Designing an antibody Fv against an Actinomadura Asp23/Gls24 protein

The starting design is an antibody Fv that sits across two helices and the adjoining loops of its target, an Asp23/Gls24 family envelope stress response protein from Actinomadura. All structures and outcomes here are computed predictions, with no experimental confirmation.

Target sequence, possibly one domain of the protein: MTGPAHADEAERIAEAALACPDVPALTAGPHARIVTYRVGLPLPGVAVHPDRIEVGIVARRARPFAETAEDVRRRLRPLARDLPIDIMIGDVE

Starting design: VH: EVQLVQSGAEVKKPGSSVKVSCKASGYTFTNAMIHWVRQAPGQGLEWIGEIDTYDGSTKYNQKFKDRATLTVDKSTSTAYMELSSLRSEDTAVYYCARLDYIKGTLVPLVWGQGTLVTVSS VL: DIQMTQSPSSVSASVGDRVTITCKASQSIRDFLAWYQQKPGKSPKLLIYKANNLQSGVPSRFSDSGSGTDFTLTISSLQPEDFATYFCQQDLRLPWTFGGGTKVEIK

Computed backbone of the complex, before any changes:
Amino acid sequence: MTGPAHADEAERIAEAALACPDVPALTAGPHARIVTYRVGLPLPGVAVHPDRIEVGIVARRARPFAETAEDVRRRLRPLARDLPIDIMIGDVE
Amino acid sequence: EVQLVQSGAEVKKPGSSVKVSCKASGYTFTNAMIHWVRQAPGQGLEWIGEIDTYDGSTKYNQKFKDRATLTVDKSTSTAYMELSSLRSEDTAVYYCARLDYIKGTLVPLVWGQGTLVTVSS
Amino acid sequence: DIQMTQSPSSVSASVGDRVTITCKASQSIRDFLAWYQQKPGKSPKLLIYKANNLQSGVPSRFSDSGSGTDFTLTISSLQPEDFATYFCQQDLRLPWTFGGGTKVEIK
């Protein structure tokens, strides 16, 4: 089962996503599905699945949102190992 | 210990090509991006490009896009930078650097020792 | 491309002096700035990343100030081992771009 070990992975991914340019926050998305459950508060904005990693971001209106999403994917690639990374822009500022 | 060991110095004629290697050890090769940077004598650093060592995807500085080729060989944990159509202004020390995360920020923590490429007739 | 302009190109200073080096970006890079030290014949060494974040093992006499377009690296009390060339770099957008460097020489 993937509890605390996936929580640590999700936390590293969240930290890296928030360090990316033009990502002021993460979001669980409109249906609150992009979430990692852990001891304590849930971690919104990252979900590690068996076949992919989902990251929900709030994007700053500083450049085209597709460019921000691609930049986030590029900067997260080393943490994803062999899994594809799905970036969802769930809100804007 | 994480190390990047580069191939030795090269002397090349104008119009030829050079391929510099960067052999990685002390970490899982496919878990990091490799960047290539050069430094002409007495000058600052200039970014050439990056390669994702897992899937081989690349981005290039536009200045080098038509002459530089970045590749990886996963079986030997080695990254390569090839520069074609060499000119005298390509004389420089070429570095590879491995990115890693510090508090979520990708930074070039480990550098190769540098490879001097001299282009002269 | 974001241009990085660094000054001065060289500084002559004595051990114990305060040394300041400035770096100016052609557009706002917010806090996506790094500083490097490079000694002759050696590869660059990361000193400061994402502005004001001192890399592990770097002495506390090194610090950075500024944000946006104007940044300053300060060495509060110069030591013999600090004599080197220093570069700034922006990491907001590719391509990476670097300042032209500042050579710190001991008088």

Numbering runs sequentially along each chain, not by an antibody scheme. Binder residues are marked VH or VL, and unmarked residues belong to the target. VH Glu50 forms a salt bridge with Arg74, and VL Asp91 forms one with Arg75. VH Tyr101 rests against Ala16, Pro78 and Leu79, while CDR-L1 and CDR-L3 meet the target loop from Cys20 to Asp22. This design is the first running best.

1. VH Gly104→Ile adds a branched side chain in CDR-H3, where the glycine only grazes Glu15, Ala16 and Ala19. The mutation is a large predicted loss for binding. The variant cannot be placed confidently on the target. The loop may need glycine's flexibility, or there may be too little room beside the helix.

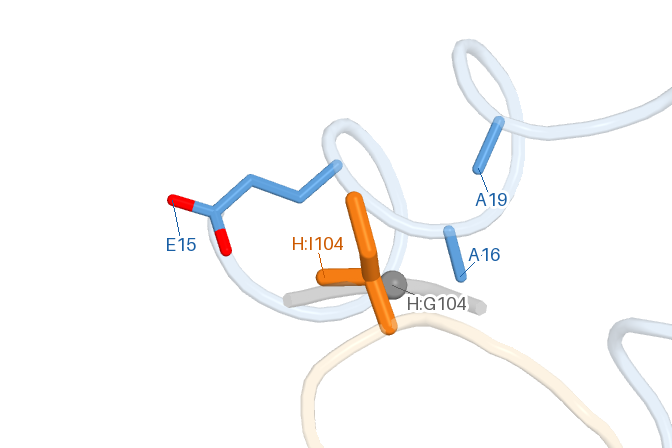
VH Gly104→Ile beside Glu15, Ala16 and Ala19, with the old side chain gray, the new one orange and target residues blue. Only one of the repeated predictions is pictured each time, with dashes for its possible hydrogen bonds; the text counts only contacts that most of the models share.

2. VH Tyr54→Gln replaces a CDR-H2 ring that lies against Asp82. As long as this mutation is included, the binder is expected to underperform the running best. Glutamine still touches Asp82 and hydrogen-bonds to its backbone and to Arg77. Elsewhere, however, VL Arg30 loses its salt bridge to Asp22 and VL Phe32 loses contact with Cys20. The new bonds apparently fail to repay those losses.

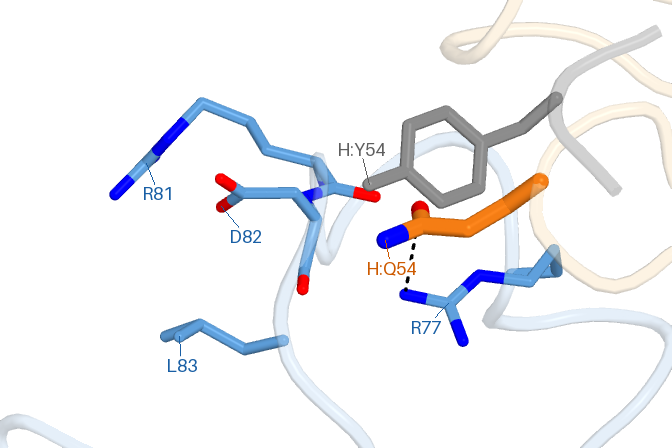
VH Tyr54→Gln with target Arg77, Arg81, Asp82 and Leu83.

3. VH His35→Tyr enlarges a CDR-H1 residue that just brushes Arg74. Carrying it, the binder is predicted to bind worse than the running best. Tyrosine finds no lasting target contact, although Arg81 gains a hydrogen bond to the VH Thr30 backbone and a salt bridge to VH Asp52. These contacts do not explain the decline.

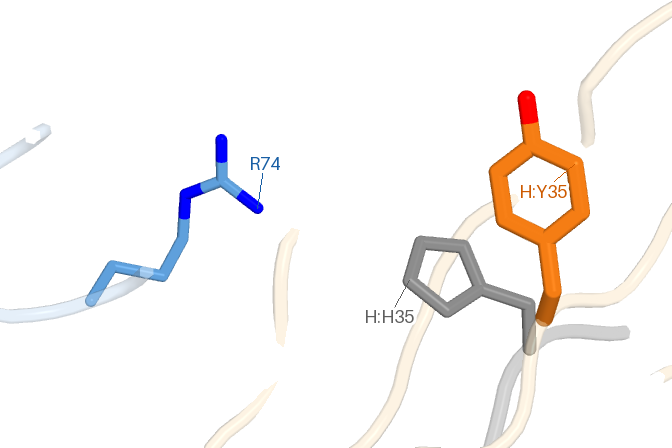
VH His35→Tyr with target Arg74.

4. VL Phe32→Tyr adds a hydroxyl to the CDR-L1 ring that rests on Cys20 and Pro21. On evaluation, this binder is predicted to bind far more weakly than the running best. No reliable complex emerges. The site plausibly depends on a close nonpolar fit, which even a hydroxyl could upset.

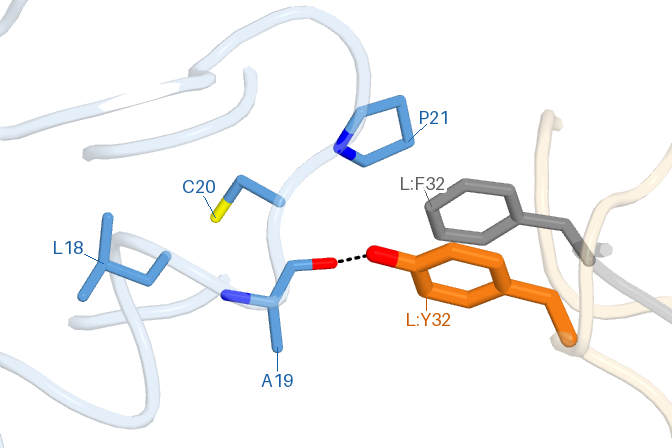
VL Phe32→Tyr with target Leu18, Ala19, Cys20 and Pro21.

5. VL Phe32→Leu exchanges the same ring over Cys20 and Pro21 for a smaller aliphatic group. When it comes to this mutation, predicted binding gets much worse. The binder's placement becomes uncertain. Hydrophobicity alone seems insufficient, perhaps because leucine lacks the flat face that aromatic rings offer to proline.

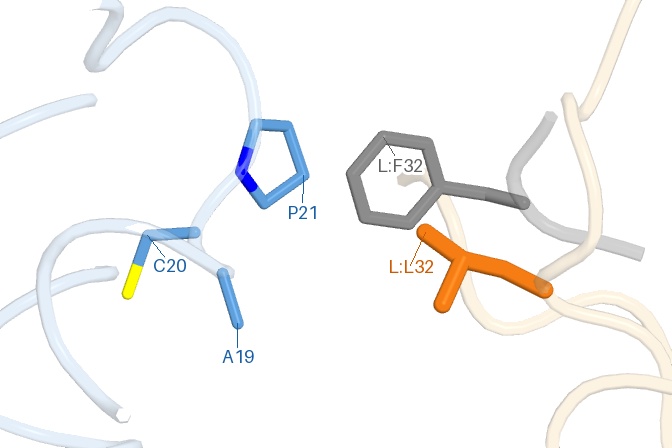
VL Phe32→Leu with target Ala19, Cys20 and Pro21.

6. VL Asp91→Thr alters a CDR-L3 residue that holds Arg75 by a salt bridge and a hydrogen bond from its own backbone. For modelled binding, the mutation is very harmful. There is no trustworthy structure to inspect, but a neutral threonine cannot form the salt bridge, and that is the likely cost.

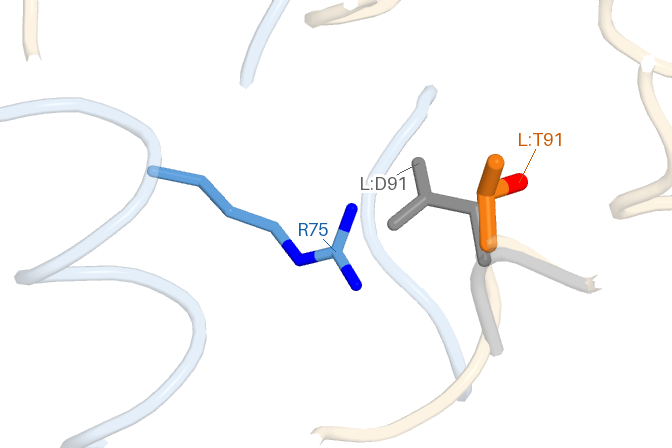
VL Asp91→Thr, laid onto the earlier design's pose, with target Arg75.

7. VL Phe32→Trp puts a larger aromatic group at the contact with Cys20 and Pro21. This is a large loss for predicted binding. The variant finds no convincing position on the target. Taken with tyrosine and leucine, the result suggests that size, shape and polarity all matter here.

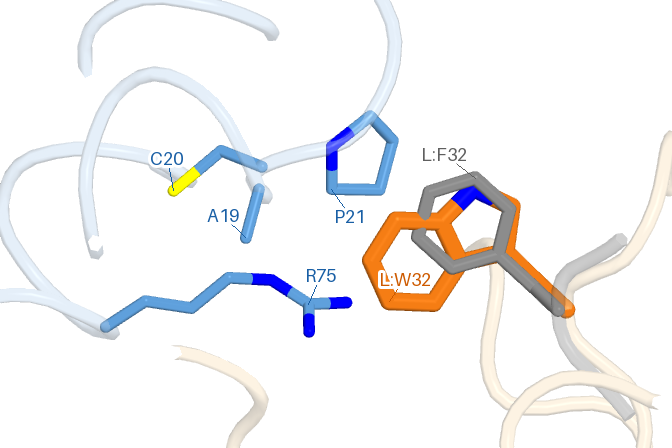
VL Phe32→Trp with target Ala19, Cys20, Pro21 and Arg75.

8. VL Leu94→Ile moves the branch point of a CDR-L3 side chain that leans on Arg74. With this mutation included, the binder is expected to fall far short of the running best. Its contacts cannot be assigned with confidence. Since the two residues are isomers, shape is the probable cause: branching next to the backbone may disturb the loop or its fit against the arginine.

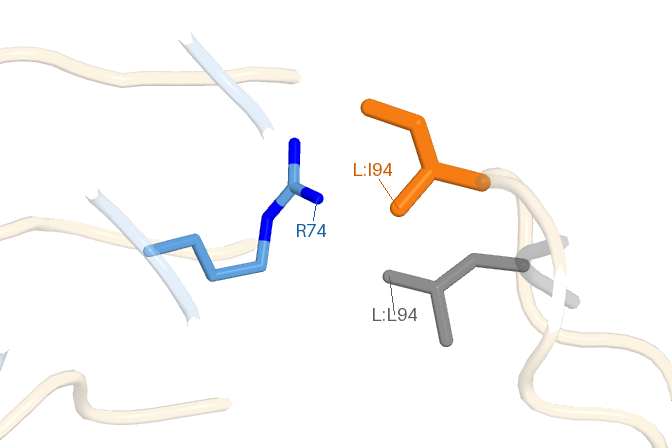
VL Leu94→Ile with target Arg74.

9. VH Asp52→Glu lengthens a CDR-H2 acid that sits against Arg77. Carrying it, the binder is computed to bind far worse than the running best. The prediction settles on no dependable arrangement. The charge is unchanged, so the extra methylene may simply not fit.

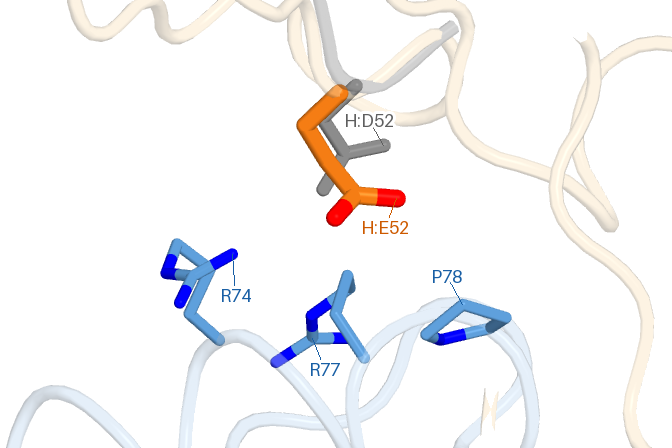
VH Asp52→Glu with target Arg74, Arg77 and Pro78.

10. VL Leu94→Val shortens the side chain lying against Arg74. Once evaluated, this binder is predicted to bind much more weakly than the running best. Its binding mode is unresolved. Valine, like isoleucine, branches at the beta carbon, which supports the idea that this position needs leucine's shape and reach.

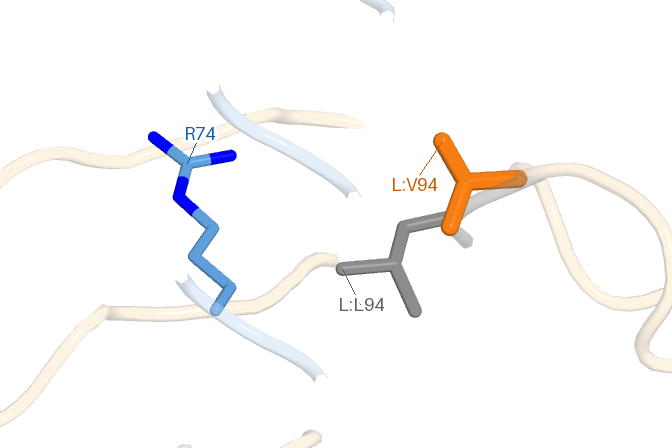
VL Leu94→Val with target Arg74.

11. VL Leu92→Glu introduces an acid where CDR-L3 makes nonpolar contact with Pro21. With this mutation, modelled binding gets far worse. No credible complex is obtained. A carboxylate is probably a poor partner for proline, and the neighbouring Asp22 may repel it.

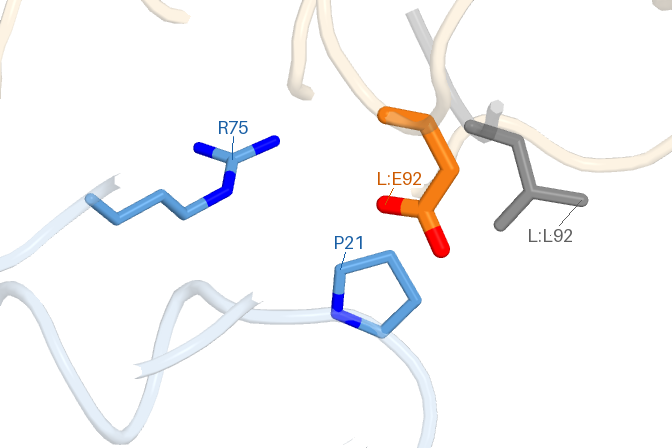
VL Leu92→Glu with target Pro21 and Arg75.

12. VL Arg30→Asp reverses a CDR-L1 charge that pairs with Asp22 but also lies near the positive Arg60. For predicted binding, the mutation is beneficial, and this variant becomes the running best. The salt bridge is gone, and the new aspartate sits near the like-charged Asp22, so its contacts do not readily explain the gain. Relief of the repulsion from Arg60 may outweigh these costs.

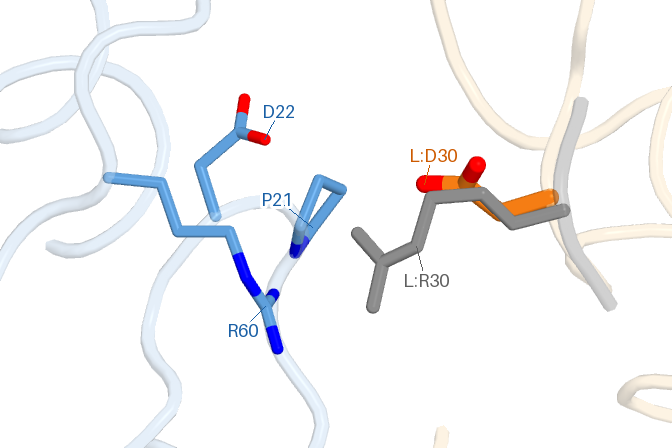
VL Arg30→Asp with target Pro21, Asp22 and Arg60.

13. VH Lys103→Asn, made on the design now carrying VL Asp30, changes a CDR-H3 residue that skims Glu15 and Ala19. The mutation is roughly binding-neutral in the prediction and is not kept. Asparagine retains only a faint contact with Glu15, and the lysine's charge appears to contribute little.

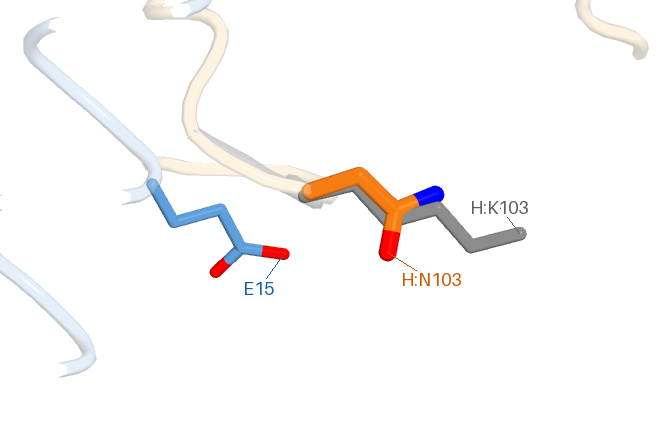
VH Lys103→Asn with target Glu15.

14. VH Thr105→Leu places a larger, nonpolar residue where CDR-H3 lightly touches Ala19. As long as it is included, the binder is expected to trail the running best by a wide margin. Leucine still only brushes Ala19, but other contacts shift. VH Met33 moves from Pro78 to Arg74, VH Tyr54 picks up Arg77 and Leu83, and VL Asp30 is no longer near Asp22. VH Tyr101 also loses its hydrogen bond to the Arg75 backbone. The damage may come from this wider rearrangement.

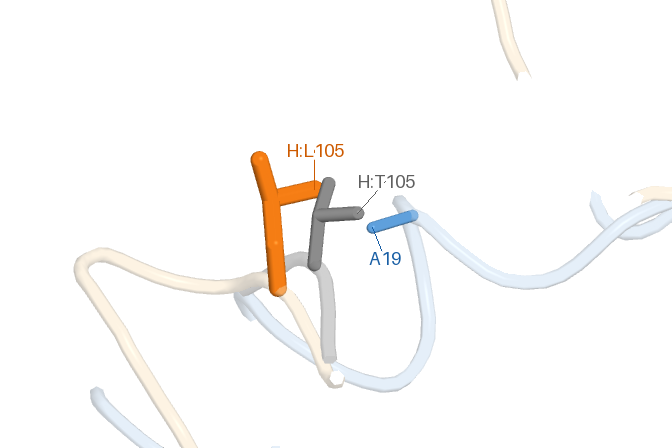
VH Thr105→Leu with target Ala19.

15. VL Phe32→Asn substitutes a small amide for the ring covering Cys20 and Pro21. Carrying it, the binder is predicted to bind much worse than the running best. It cannot be positioned reliably. Asparagine offers neither the shape nor the nonpolar surface of phenylalanine, which is consistent with a closely fitted site.

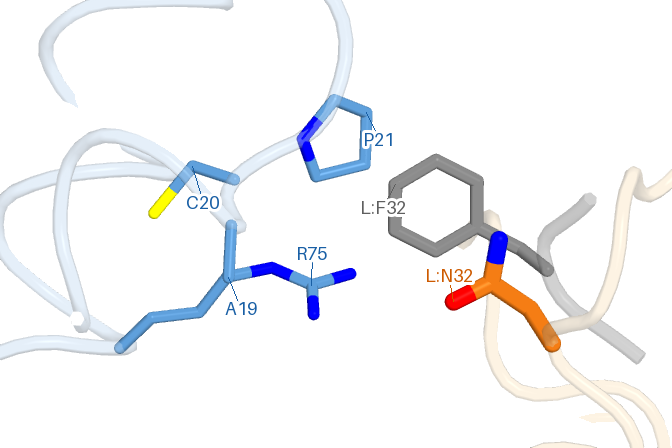
VL Phe32→Asn with target Ala19, Cys20, Pro21 and Arg75.

16. VH Lys103→Thr returns to the lysine that just reaches Glu15 and Ala19. On evaluation, this binder is computed to bind far more weakly than the running best. The geometry of the complex is uncertain. Because asparagine is tolerated, lost charge is an unlikely cause, and threonine's beta branch may instead distort CDR-H3.

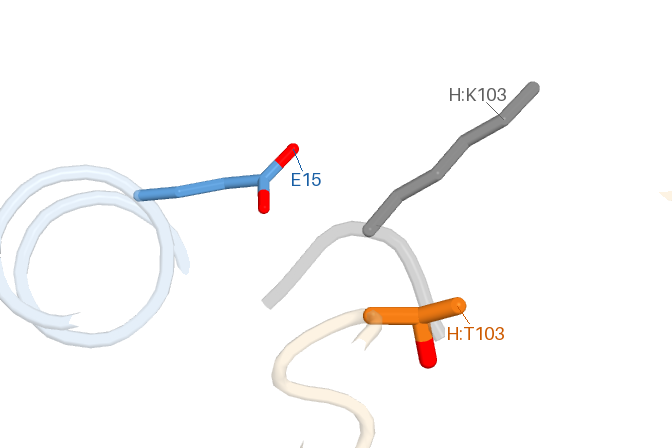
VH Lys103→Thr, laid onto the earlier design's pose, with target Glu15.

17. VL Leu92→Tyr changes a residue that, in the running best, touches Pro21 and hydrogen-bonds through its backbone to Arg75. When it comes to this mutation, predicted binding gets better, and the variant becomes the running best. Tyrosine lies against Pro21, Asp22 and Arg63 and hydrogen-bonds to Asp22, though the bond to Arg75 is no longer seen. Salt bridges appear from VL Asp30 to Arg60, VL Arg93 to Glu67 and VH Lys59 to Glu70. The like-charge approaches of VL Asp30 to Asp22 and VL Arg93 to Arg63 disappear. The ring probably extends the packing while helping nearby charges find better partners.

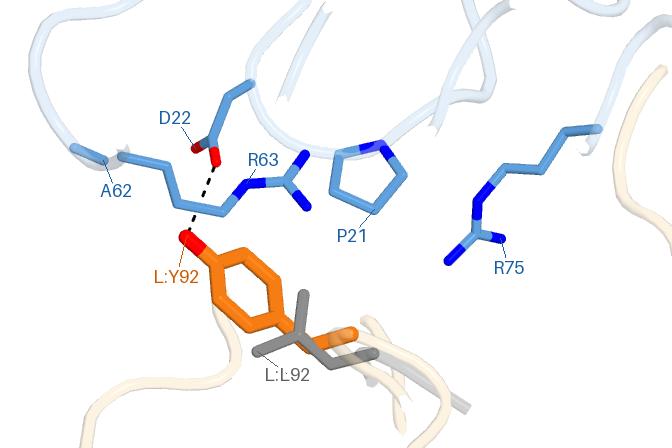
VL Leu92→Tyr with target Pro21, Asp22, Ala62, Arg63 and Arg75.

The overall best design carries VL Arg30→Asp and VL Leu92→Tyr. It is predicted to bind far better than the start, and its interface is modelled with confidence.

Final design: VH: EVQLVQSGAEVKKPGSSVKVSCKASGYTFTNAMIHWVRQAPGQGLEWIGEIDTYDGSTKYNQKFKDRATLTVDKSTSTAYMELSSLRSEDTAVYYCARLDYIKGTLVPLVWGQGTLVTVSS VL: DIQMTQSPSSVSASVGDRVTITCKASQSIDDFLAWYQQKPGKSPKLLIYKANNLQSGVPSRFSDSGSGTDFTLTISSLQPEDFATYFCQQDYRLPWTFGGGTKVEIK

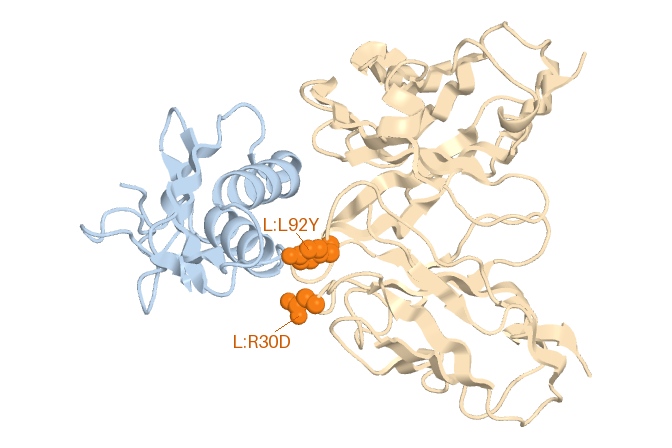
The whole final complex, with the target pale blue, the binder pale orange and the side chains that differ from the start as orange spheres.

Against this target, the predictions favor surrounding Arg74 and Arg75 with both acids and nonpolar side chains. VH Glu50 and VL Leu94 serve Arg74, while VL Asp91 and VH Leu106 serve Arg75. Along the same helix, they favor a short acid at VH 52 and tyrosine over glutamine at VH 54. VH Tyr101 covers the nonpolar patch around Pro78, though its role, like those of VH Glu50 and VH Leu106, rests on modelled contacts alone.

Around Pro21, the predictions favor phenylalanine at VL 32, a tyrosine that both packs and hydrogen-bonds at VL 92, and an acid at VL 30 within reach of Arg60. Basic residues at VL 93 and VH 59 complement Glu67 and Glu70 in the final model.

The predictions disfavor an acid at VL 92, loss of the acid at VL 91, beta-branched residues at VL 94 and VH 103, and added bulk at VH 35, VH 104 and VH 105. Even conservative mutations can carry a large predicted cost here, as can changes to residues that hardly contact the target.